# Nanobody mutants against ZapA

The target is cell division protein ZapA from Cytophagales, possibly a single domain of it.

Target sequence: MESFDAPVVFDLNGEQIRFMVPESNERYFREAKEILNDRLAALRTEYSAFASSQTLVSVLAVEALVDALMVNERYQKLKVEVNSRLESIQTKFDN

Starting nanobody, numbered sequentially along the chain: QVQLQESGGGLVQAGGSLRLSCAASGNIPNINNIGWYRQAPGKEREFVAAIIGRYFTNYADSVKGRFTISRDNAKNTVYLQMNSLKPEDTAVYYCASGTLDYWGQGTQVTVSS

Backbone model:
């Protein structure tokens, strides 16, 4: 199976940003585009008097990265737990 | 219908502290978009502090390091802890929504000497 790059265009905060991404990742970029625009719109609606749009994009970036770090930590903990349970099951059958 | 009610103002000596509260009621979706402004006599209202999103706090330069904004979602209340107060901090303090569509009545803070 061959992997091909696909173009994805982000319209975010009045800028077009172009990516070339592996086709297997294209849906993640499209989903991210929708989520980021929805979150930025919500931030603008709620906080326009408290911060500039540039600041709100920075807040959005930090919040998104924090969410990813937290999810990754949960994933790593789950991996350890699953491996531990599989080893426990294997030990019971080997003996 | 939306109501914002400030409390905690008063007279304090320079170097002292006060904690302001802003209780929100009515149809405000949540307190995440409530921040603080102040208006000194003869001046326009100026931004003081707000929490942006979940984690970011934004402060006016004149209050950084001395004031701390926080919130308690269970009580639907936003707080402003004001430390190391100066006479220049004397003003009516307002809480307001991030669109500035909703304002409280204000609470007077007076910092003497």
């Amino acid at each position: 199976m061959e992997s091909f790059d696909a173009p994805v265009v982000f319209d975010l905060n009045g800028e077009q940003i172009r990516f070339m991404v592996p086709e297997s990742n294209e849906r993640y970029f499209r989903e991210a585009k929708e989520i980021l625009n929805d979150r930025l719109a919500a931030l603008r609606t709620e906080y326009s008097a408290f911060a500039s749009s540039q600041t709100l994009v920075s807040v959005l970036a930090v919040e998104a990265l924090v969410d990813a770090l937290m999810v990754n930590e949960r994933y790593q903990k789950l991996k350890v737990e699953v491996n531990s349970r599989l080893e426990s099951i294997q030990t019971k059958f080997d003996n | 219908q939306v109501q914002l009610q400030e409390s905690g103002g008063g007279l304090v000596q320079a170097g002292g502290s006060l904690r302001l509260s802003c209780a929100a009621s009515g149809n405000i979706p949540n307190i995440n978009n409530i921040g603080w402004y102040r208006q000194a006599p003869g001046k326009e209202r100026e931004f003081v502090a707000a929490i942006i999103g979940r984690y970011f706090t934004n402060y006016a330069d004149s209050v950084k390091g001395r004031f701390t904004i926080s919130r308690d979602n269970a009580k639907n209340t936003v707080y402003l802890q004001m430390n190391s107060l100066k006479p220049e901090d004397t003003a009516v303090y307002y809480c307001a929504s991030g669109t500035l569509d909703y304002w409280g009545q204000g609470t007077q803070v007076t910092v003497s000497s």

All structures and binding outcomes here come from computation, and none has been measured.

## N32F + G53V + N58S + G98H

This mutant is less likely to bind than the starting nanobody, by the model, and the start remains the template. In the start, the backbones of binder N32 (CDR1) and G53 (CDR2) hydrogen bond to target Y47. Binder N58 (CDR2) bonds to the backbone of target F50, and G98 (CDR3) pairs backbone to backbone with target A49. The mutant has no reliable pose. Larger side chains may crowd these close approaches, but no single change can be blamed.

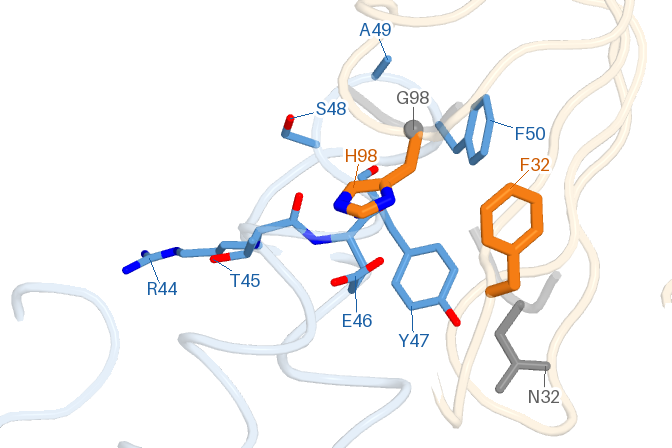
G98H and N32F overlaid on the template's pose near target E46, Y47, A49 and F50, with old side chains gray, new ones orange and target residues blue. In every panel, a dashed line is a polar contact in that particular model; the text goes by what most predictions agree on, which may be fewer bonds.

## N32Y + N33S + N58L + G98R

The result is a predicted gain, and the mutant becomes the template. The pose shifts. Binder Y32 gives up the backbone bond to target Y47 and lies against target R39, L43 and L60, where leucines and the aliphatic stem of an arginine suit an aromatic ring. Binder S33 keeps a hydrogen bond to target E46 and adds one to Y47. Binder L58 trades its bond to target F50 for nonpolar contact with Y47 and A51, while R98 rests against target E46 and bonds to it through its own backbone.

Binder Y37 leaves target A49 and F50, binder F47 and A50 now meet target Y47, and binder I52 reaches target L43. The gain plausibly comes from this rearrangement as a whole.

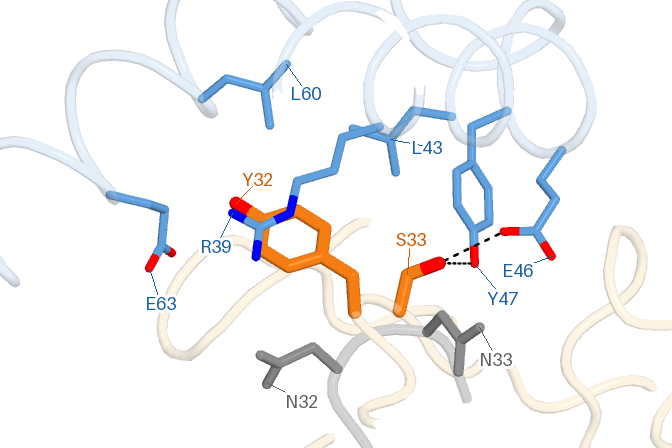
N33S and N32Y, with the old binder overlaid on the new pose, near target R39, L43, E46, Y47 and L60.

## R54V + F56I

A large predicted loss follows, so the template stays. In CDR2, binder R54 forms a salt bridge with target D67, F56 covers target V59, and both backbones bond to target E63. The mutant cannot be placed with confidence. Valine removes the positive charge facing an acidic patch, and both new residues branch close to the backbone, which could disturb the loop's approach to E63.

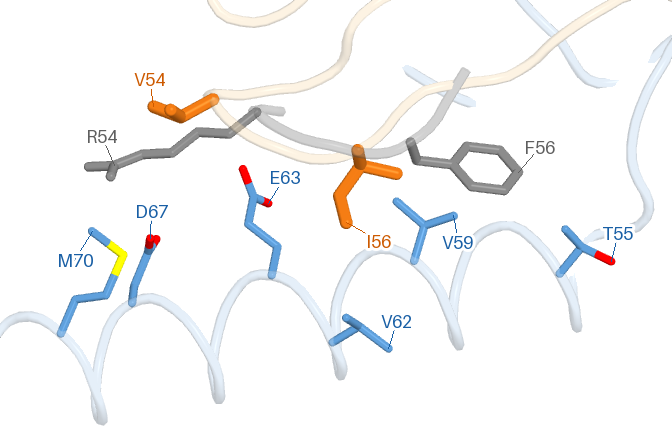
F56I and R54V near target T55, V59, E63 and D67.

## R54K + T99A

By the model, this pair makes the nanobody more likely to bind, and both changes are carried forward. Binder K54 keeps the salt bridge to target D67 and the backbone bond to E63, so lysine can do arginine's job here. In CDR3, A99 loses the threonine's side-chain hydrogen bond to target E46 but retains the backbone bond and the contact with A42 and E46. That hydroxyl seems dispensable, although the contacts do not explain the gain.

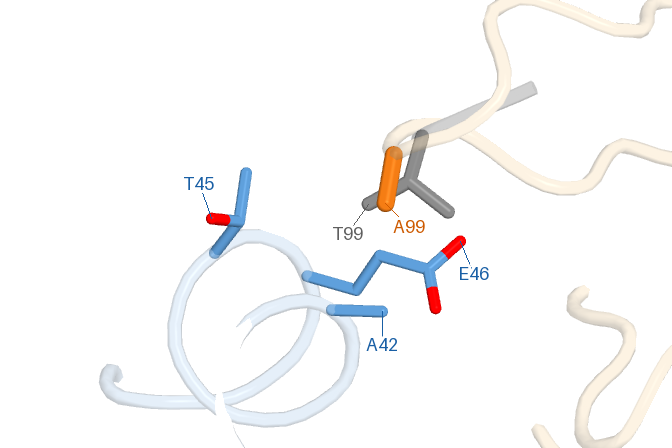
T99A near target A42, T45 and E46.

## Y32G + G35R + Y55T + A99S

The mutant is far less likely to bind, by the model, and is dropped. It has no dependable pose. It removes the ring of binder Y32 from target R39, L43 and L60, and the ring of binder Y55 (CDR2) from target E63 and V66. It also puts a long, charged arginine where binder G35 (CDR1) only grazes target Y47, and a hydroxyl where A99 meets target A42 and E46. Lost packing and crowding are both plausible causes.

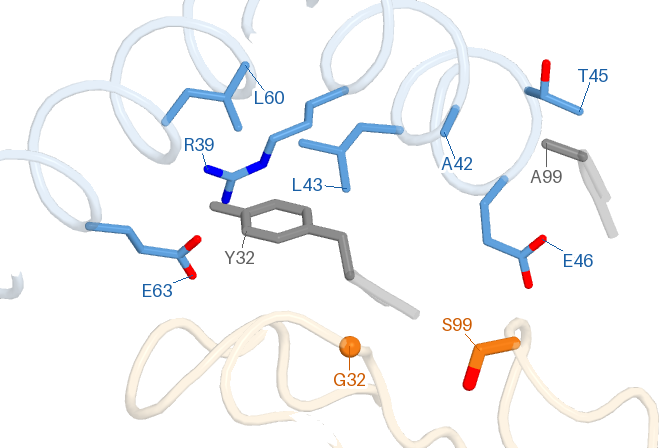
Y32G and A99S near target R39, A42, L43, E46 and L60.

## Y55F + R98I

These changes bring a predicted loss, leaving the template as it is. Binder F55 holds its backbone bond and packing with target E63 but no longer reaches V66. Binder I98 makes the same contacts with target E46 that arginine did. The lost V66 contact may matter, as may the removal of a positive charge near a glutamate; this mutant cannot separate the two.

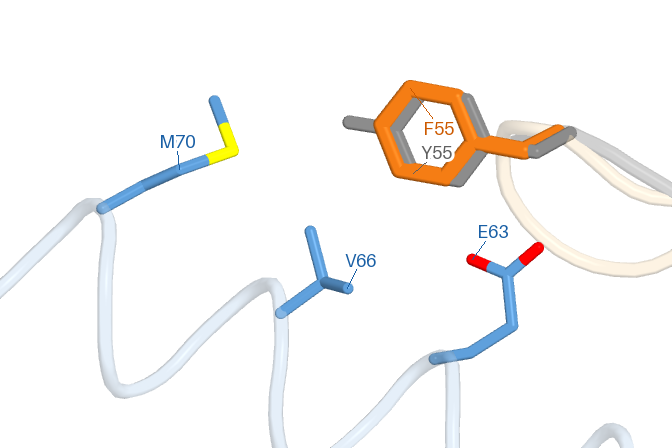
Y55F near target E63, V66 and M70.

## I52E + Y55S

The predicted loss is large, and neither change is kept. In the template, binder I52 (CDR2) sits against target L43 and Y47, a largely nonpolar site where a carboxylate would probably be costly to bury. Serine at binder position 55 is too short to replace the tyrosine's contact with target E63 and V66. No trustworthy pose emerges to show which matters more.

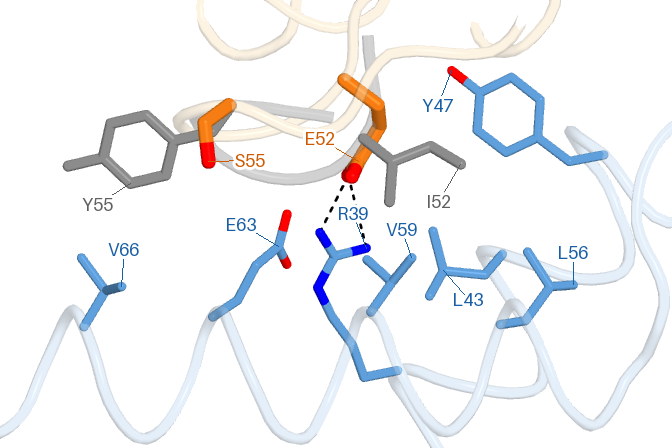
I52E and Y55S near target L43, Y47, E63 and V66.

## G35A + L100K

This mutant is more likely to bind, by the model, and takes over as the template. The methyl of binder A35 turns a glancing contact with target Y47 into real packing. In CDR3, L100 had no stable partner, whereas K100 forms a salt bridge with target D38. Elsewhere, binder Y37 gains a hydrogen bond to target E46 as S33 loses its own, and binder R98 now bonds to the backbone of target T45 and E46. Filling a small gap and pairing opposite charges could both contribute.

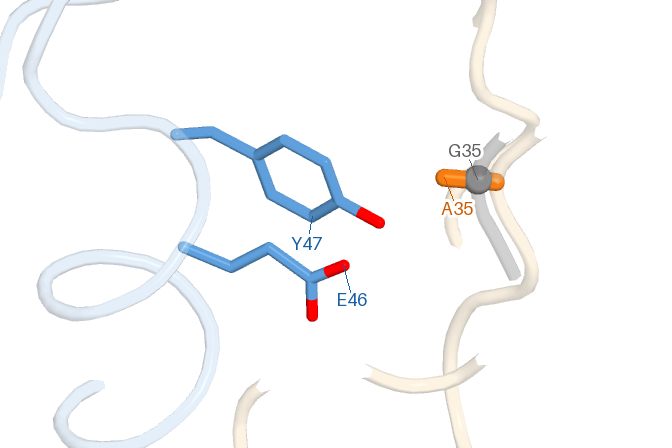
G35A near target E46 and Y47.

## Y32N + A35G + A99T + K100L

Restoring these starting residues gives a large predicted loss, and the template is retained. The changes remove the ring of binder Y32 from target R39, L43 and L60, the methyl of A35 from target Y47, and the charge of K100 from target D38. Threonine also adds bulk where binder A99 now meets target A42 and T45. The mutant's pose is unresolved. All four residues worked in the start, which suggests that their value depends on the pose and their neighbours.

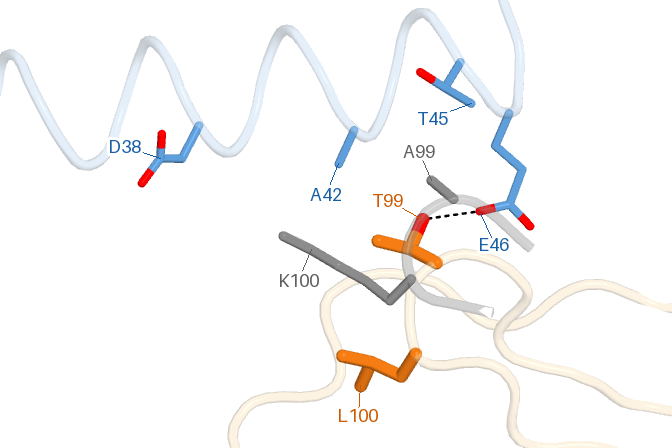
A99T and K100L near target D38, A42, T45 and E46.

## A50S + Y55N

By the model, binding becomes much less likely, so the mutant is set aside. Binder S50 (CDR2) still touches target Y47, as alanine did. Binder N55 keeps the backbone bond to target E63 but loses the ring's packing on E63 and V66. Binder F56 also loses its bond to E63, and R98 its bonds to the backbone of target T45 and E46, while L58 picks up target A51. The missing ring is the more visible suspect, though a hydroxyl beside target Y47 may cost something too.

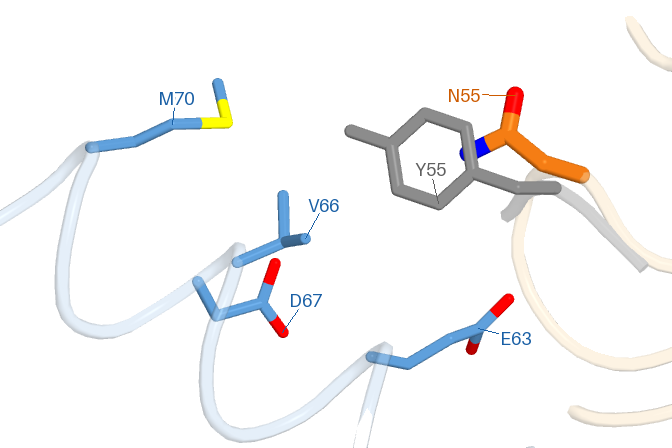
Y55N near target E63, V66, D67 and M70.

## A35L + R98Y

The outcome is a large predicted loss, with no credible pose, and the template stands. Binder A35 already touches target Y47, so leucine may be too big for the space. Tyrosine at binder position 98 lacks the flexible, positive side chain with which arginine bonds to the backbone of target T45 and E46.

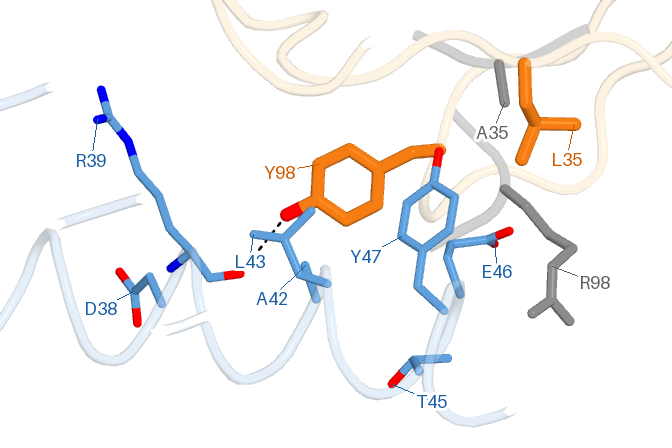
R98Y and A35L near target L43, T45, E46 and Y47.

## A35G + K54R + L58N

This set of reversions is far less likely to bind, by the model, and is not adopted. Binder A35 and L58 both press on target Y47 in the template, and glycine and asparagine would thin that nonpolar cover. Arginine at binder position 54 bridged to target D67 earlier, just as lysine does, making it a less obvious culprit. The mutant's placement is too uncertain to confirm this.

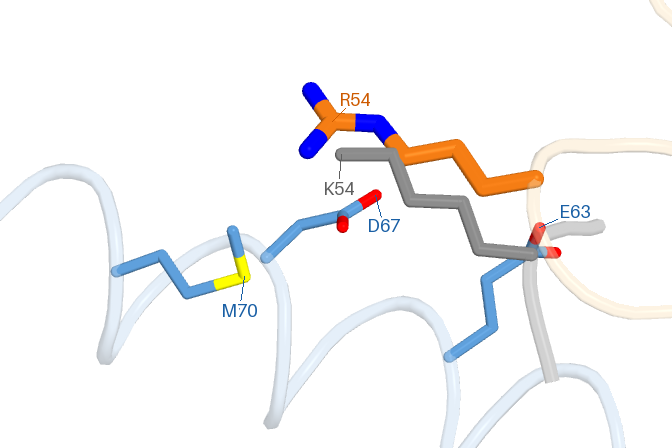
K54R near target E63, D67 and M70.

## Y32R + Y55E + L58F + S97Y

Together these produce a large predicted loss, and the template is unchanged. No pose is convincing, so the reasons are inferred from the template. Binder R32 would bring positive charge next to target R39, and binder E55 negative charge next to target E63, each at the cost of a ring. Binder F58 adds bulk against target Y47, and Y97 (CDR3) puts a large ring where serine only brushes target E46.

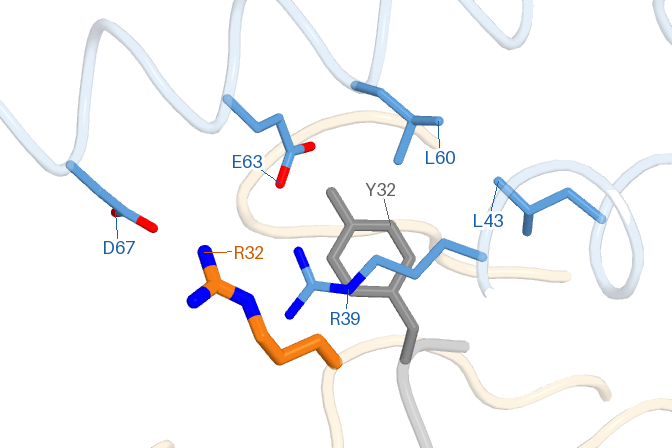
Y32R overlaid on the template's pose near target R39, L43 and L60.

## P29S + T57P + D101G

The model gives this mutant a predicted gain, and it becomes the template. None of binder positions 29 (CDR1), 57 (CDR2) and 101 (CDR3) has lasting contact with the target, before or after. However, binder F56 adds contact with target T55, and L58 with target A51. The proline between them may steady CDR2, and removing D101 may help near an acidic surface, but both ideas are conjecture.

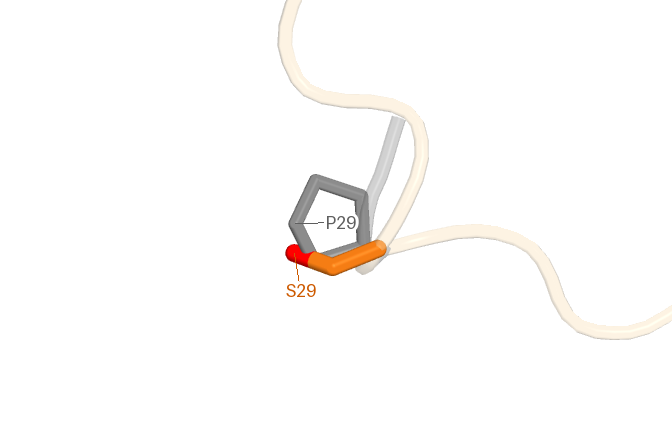
P29S, with no target residue close enough to be drawn.

## Y32L + I34L + Y55K + L58I

Here the nanobody is much less likely to bind, by the model, and the changes are discarded. Binder L32 still meets target R39 and L43 but falls short of L60. Binder K55 hardly reaches target E63, despite the complementary charge, and loses both the backbone bond and the contact with V66. Binder F56 loses its bond to E63 too.

Binder L34 (CDR1) stays marginal to target Y47, and I58 keeps Y47 while exchanging target A51 for F50. New contacts from binder I52 to target V59 and from K54 to target E63 do not make up the difference, which may lie in the two lost rings.

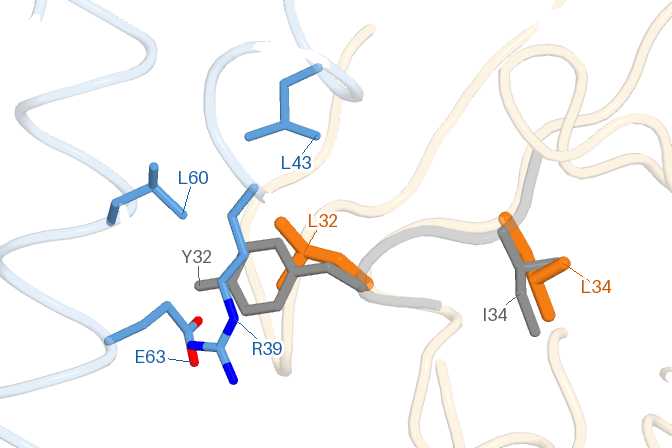
Y32L and I34L near target R39, L43, L60 and E63.

## S33M + R98Y + A99N + K100W

A large predicted loss rules this mutant out as a template, and its pose is unreliable. Methionine cannot reproduce the hydrogen bond from binder S33 to target Y47. Binder Y98 and W100 remove the positive side chains that engage target T45, E46 and D38, while N99 adds polar bulk against target A42 and T45. Any of these could be responsible.

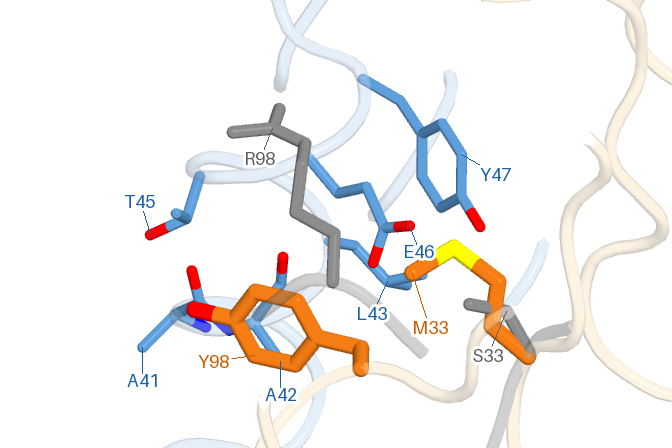
R98Y and S33M overlaid on the template's pose near target L43, T45, E46 and Y47.

## Y32W + S33N

The pair is far less likely to bind, by the model, and the template is kept. Locally, contact grows: binder W32 retains target R39, L43 and L60 and adds E63, while N33 keeps the bond to target Y47 and adds L43. Binder A99 also gains contact with target E46. However, binder Y37 loses its bond to target E46, R98 its bond to that residue's backbone, and L58 its contact with target A51. The larger CDR1 residues may nudge the rest of the nanobody out of place.

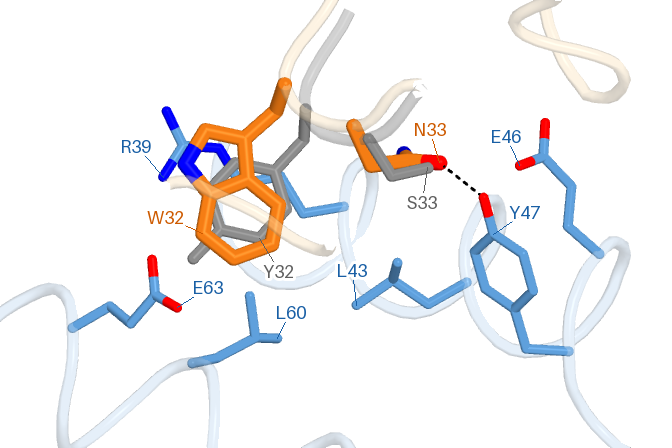
Y32W and S33N near target R39, L43, Y47, L60 and E63.

## The resulting design and what ZapA favors

The best design is the template reached with P29S + T57P + D101G, which also carries N32Y + N33S + G35A + R54K + N58L + G98R + T99A + L100K. It is far more likely to bind than the start, by the model, and its predicted interface is confident.

Final sequence: QVQLQESGGGLVQAGGSLRLSCAASGNISNIYSIAWYRQAPGKEREFVAAIIGKYFPLYADSVKGRFTISRDNAKNTVYLQMNSLKPEDTAVYYCASRAKGYWGQGTQVTVSS

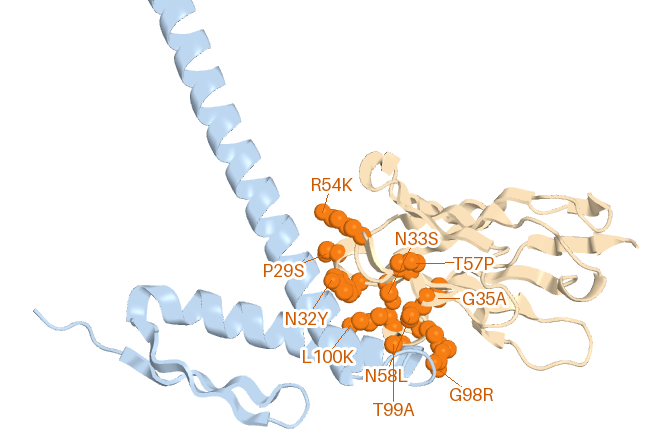
The whole final complex, with the target pale blue, the binder pale orange and side chains that differ from the start as orange spheres.

The predictions favor a close, mostly nonpolar fit around helical target residue Y47, supplied by binder A35, F47, A50, I52 and L58, with a hydrogen bond from the small S33. They favor tyrosine at binder position 32, across target R39, L43 and L60, and at position 55, against target E63 and V66. Binder F56 extends the aromatic cover to target T55 and V59.

The target's acidic residues are best met by positive side chains and hydrogen bond donors. Binder K54 pairs with target D67, and K100 with D38. The backbone of binder residues 54 to 56 holds target E63, while Y37, R98 and the backbone of a compact A99 hold target E46.

The predictions disfavor replacing either of the tyrosines at binder positions 32 and 55, adding bulk at 33 or 35, putting charged or polar groups into the nonpolar cluster around target Y47, and removing the positive charges at binder positions 54, 98 and 100. Every mutant combines several changes, so these preferences are inferred from combinations and are not proven for any one residue.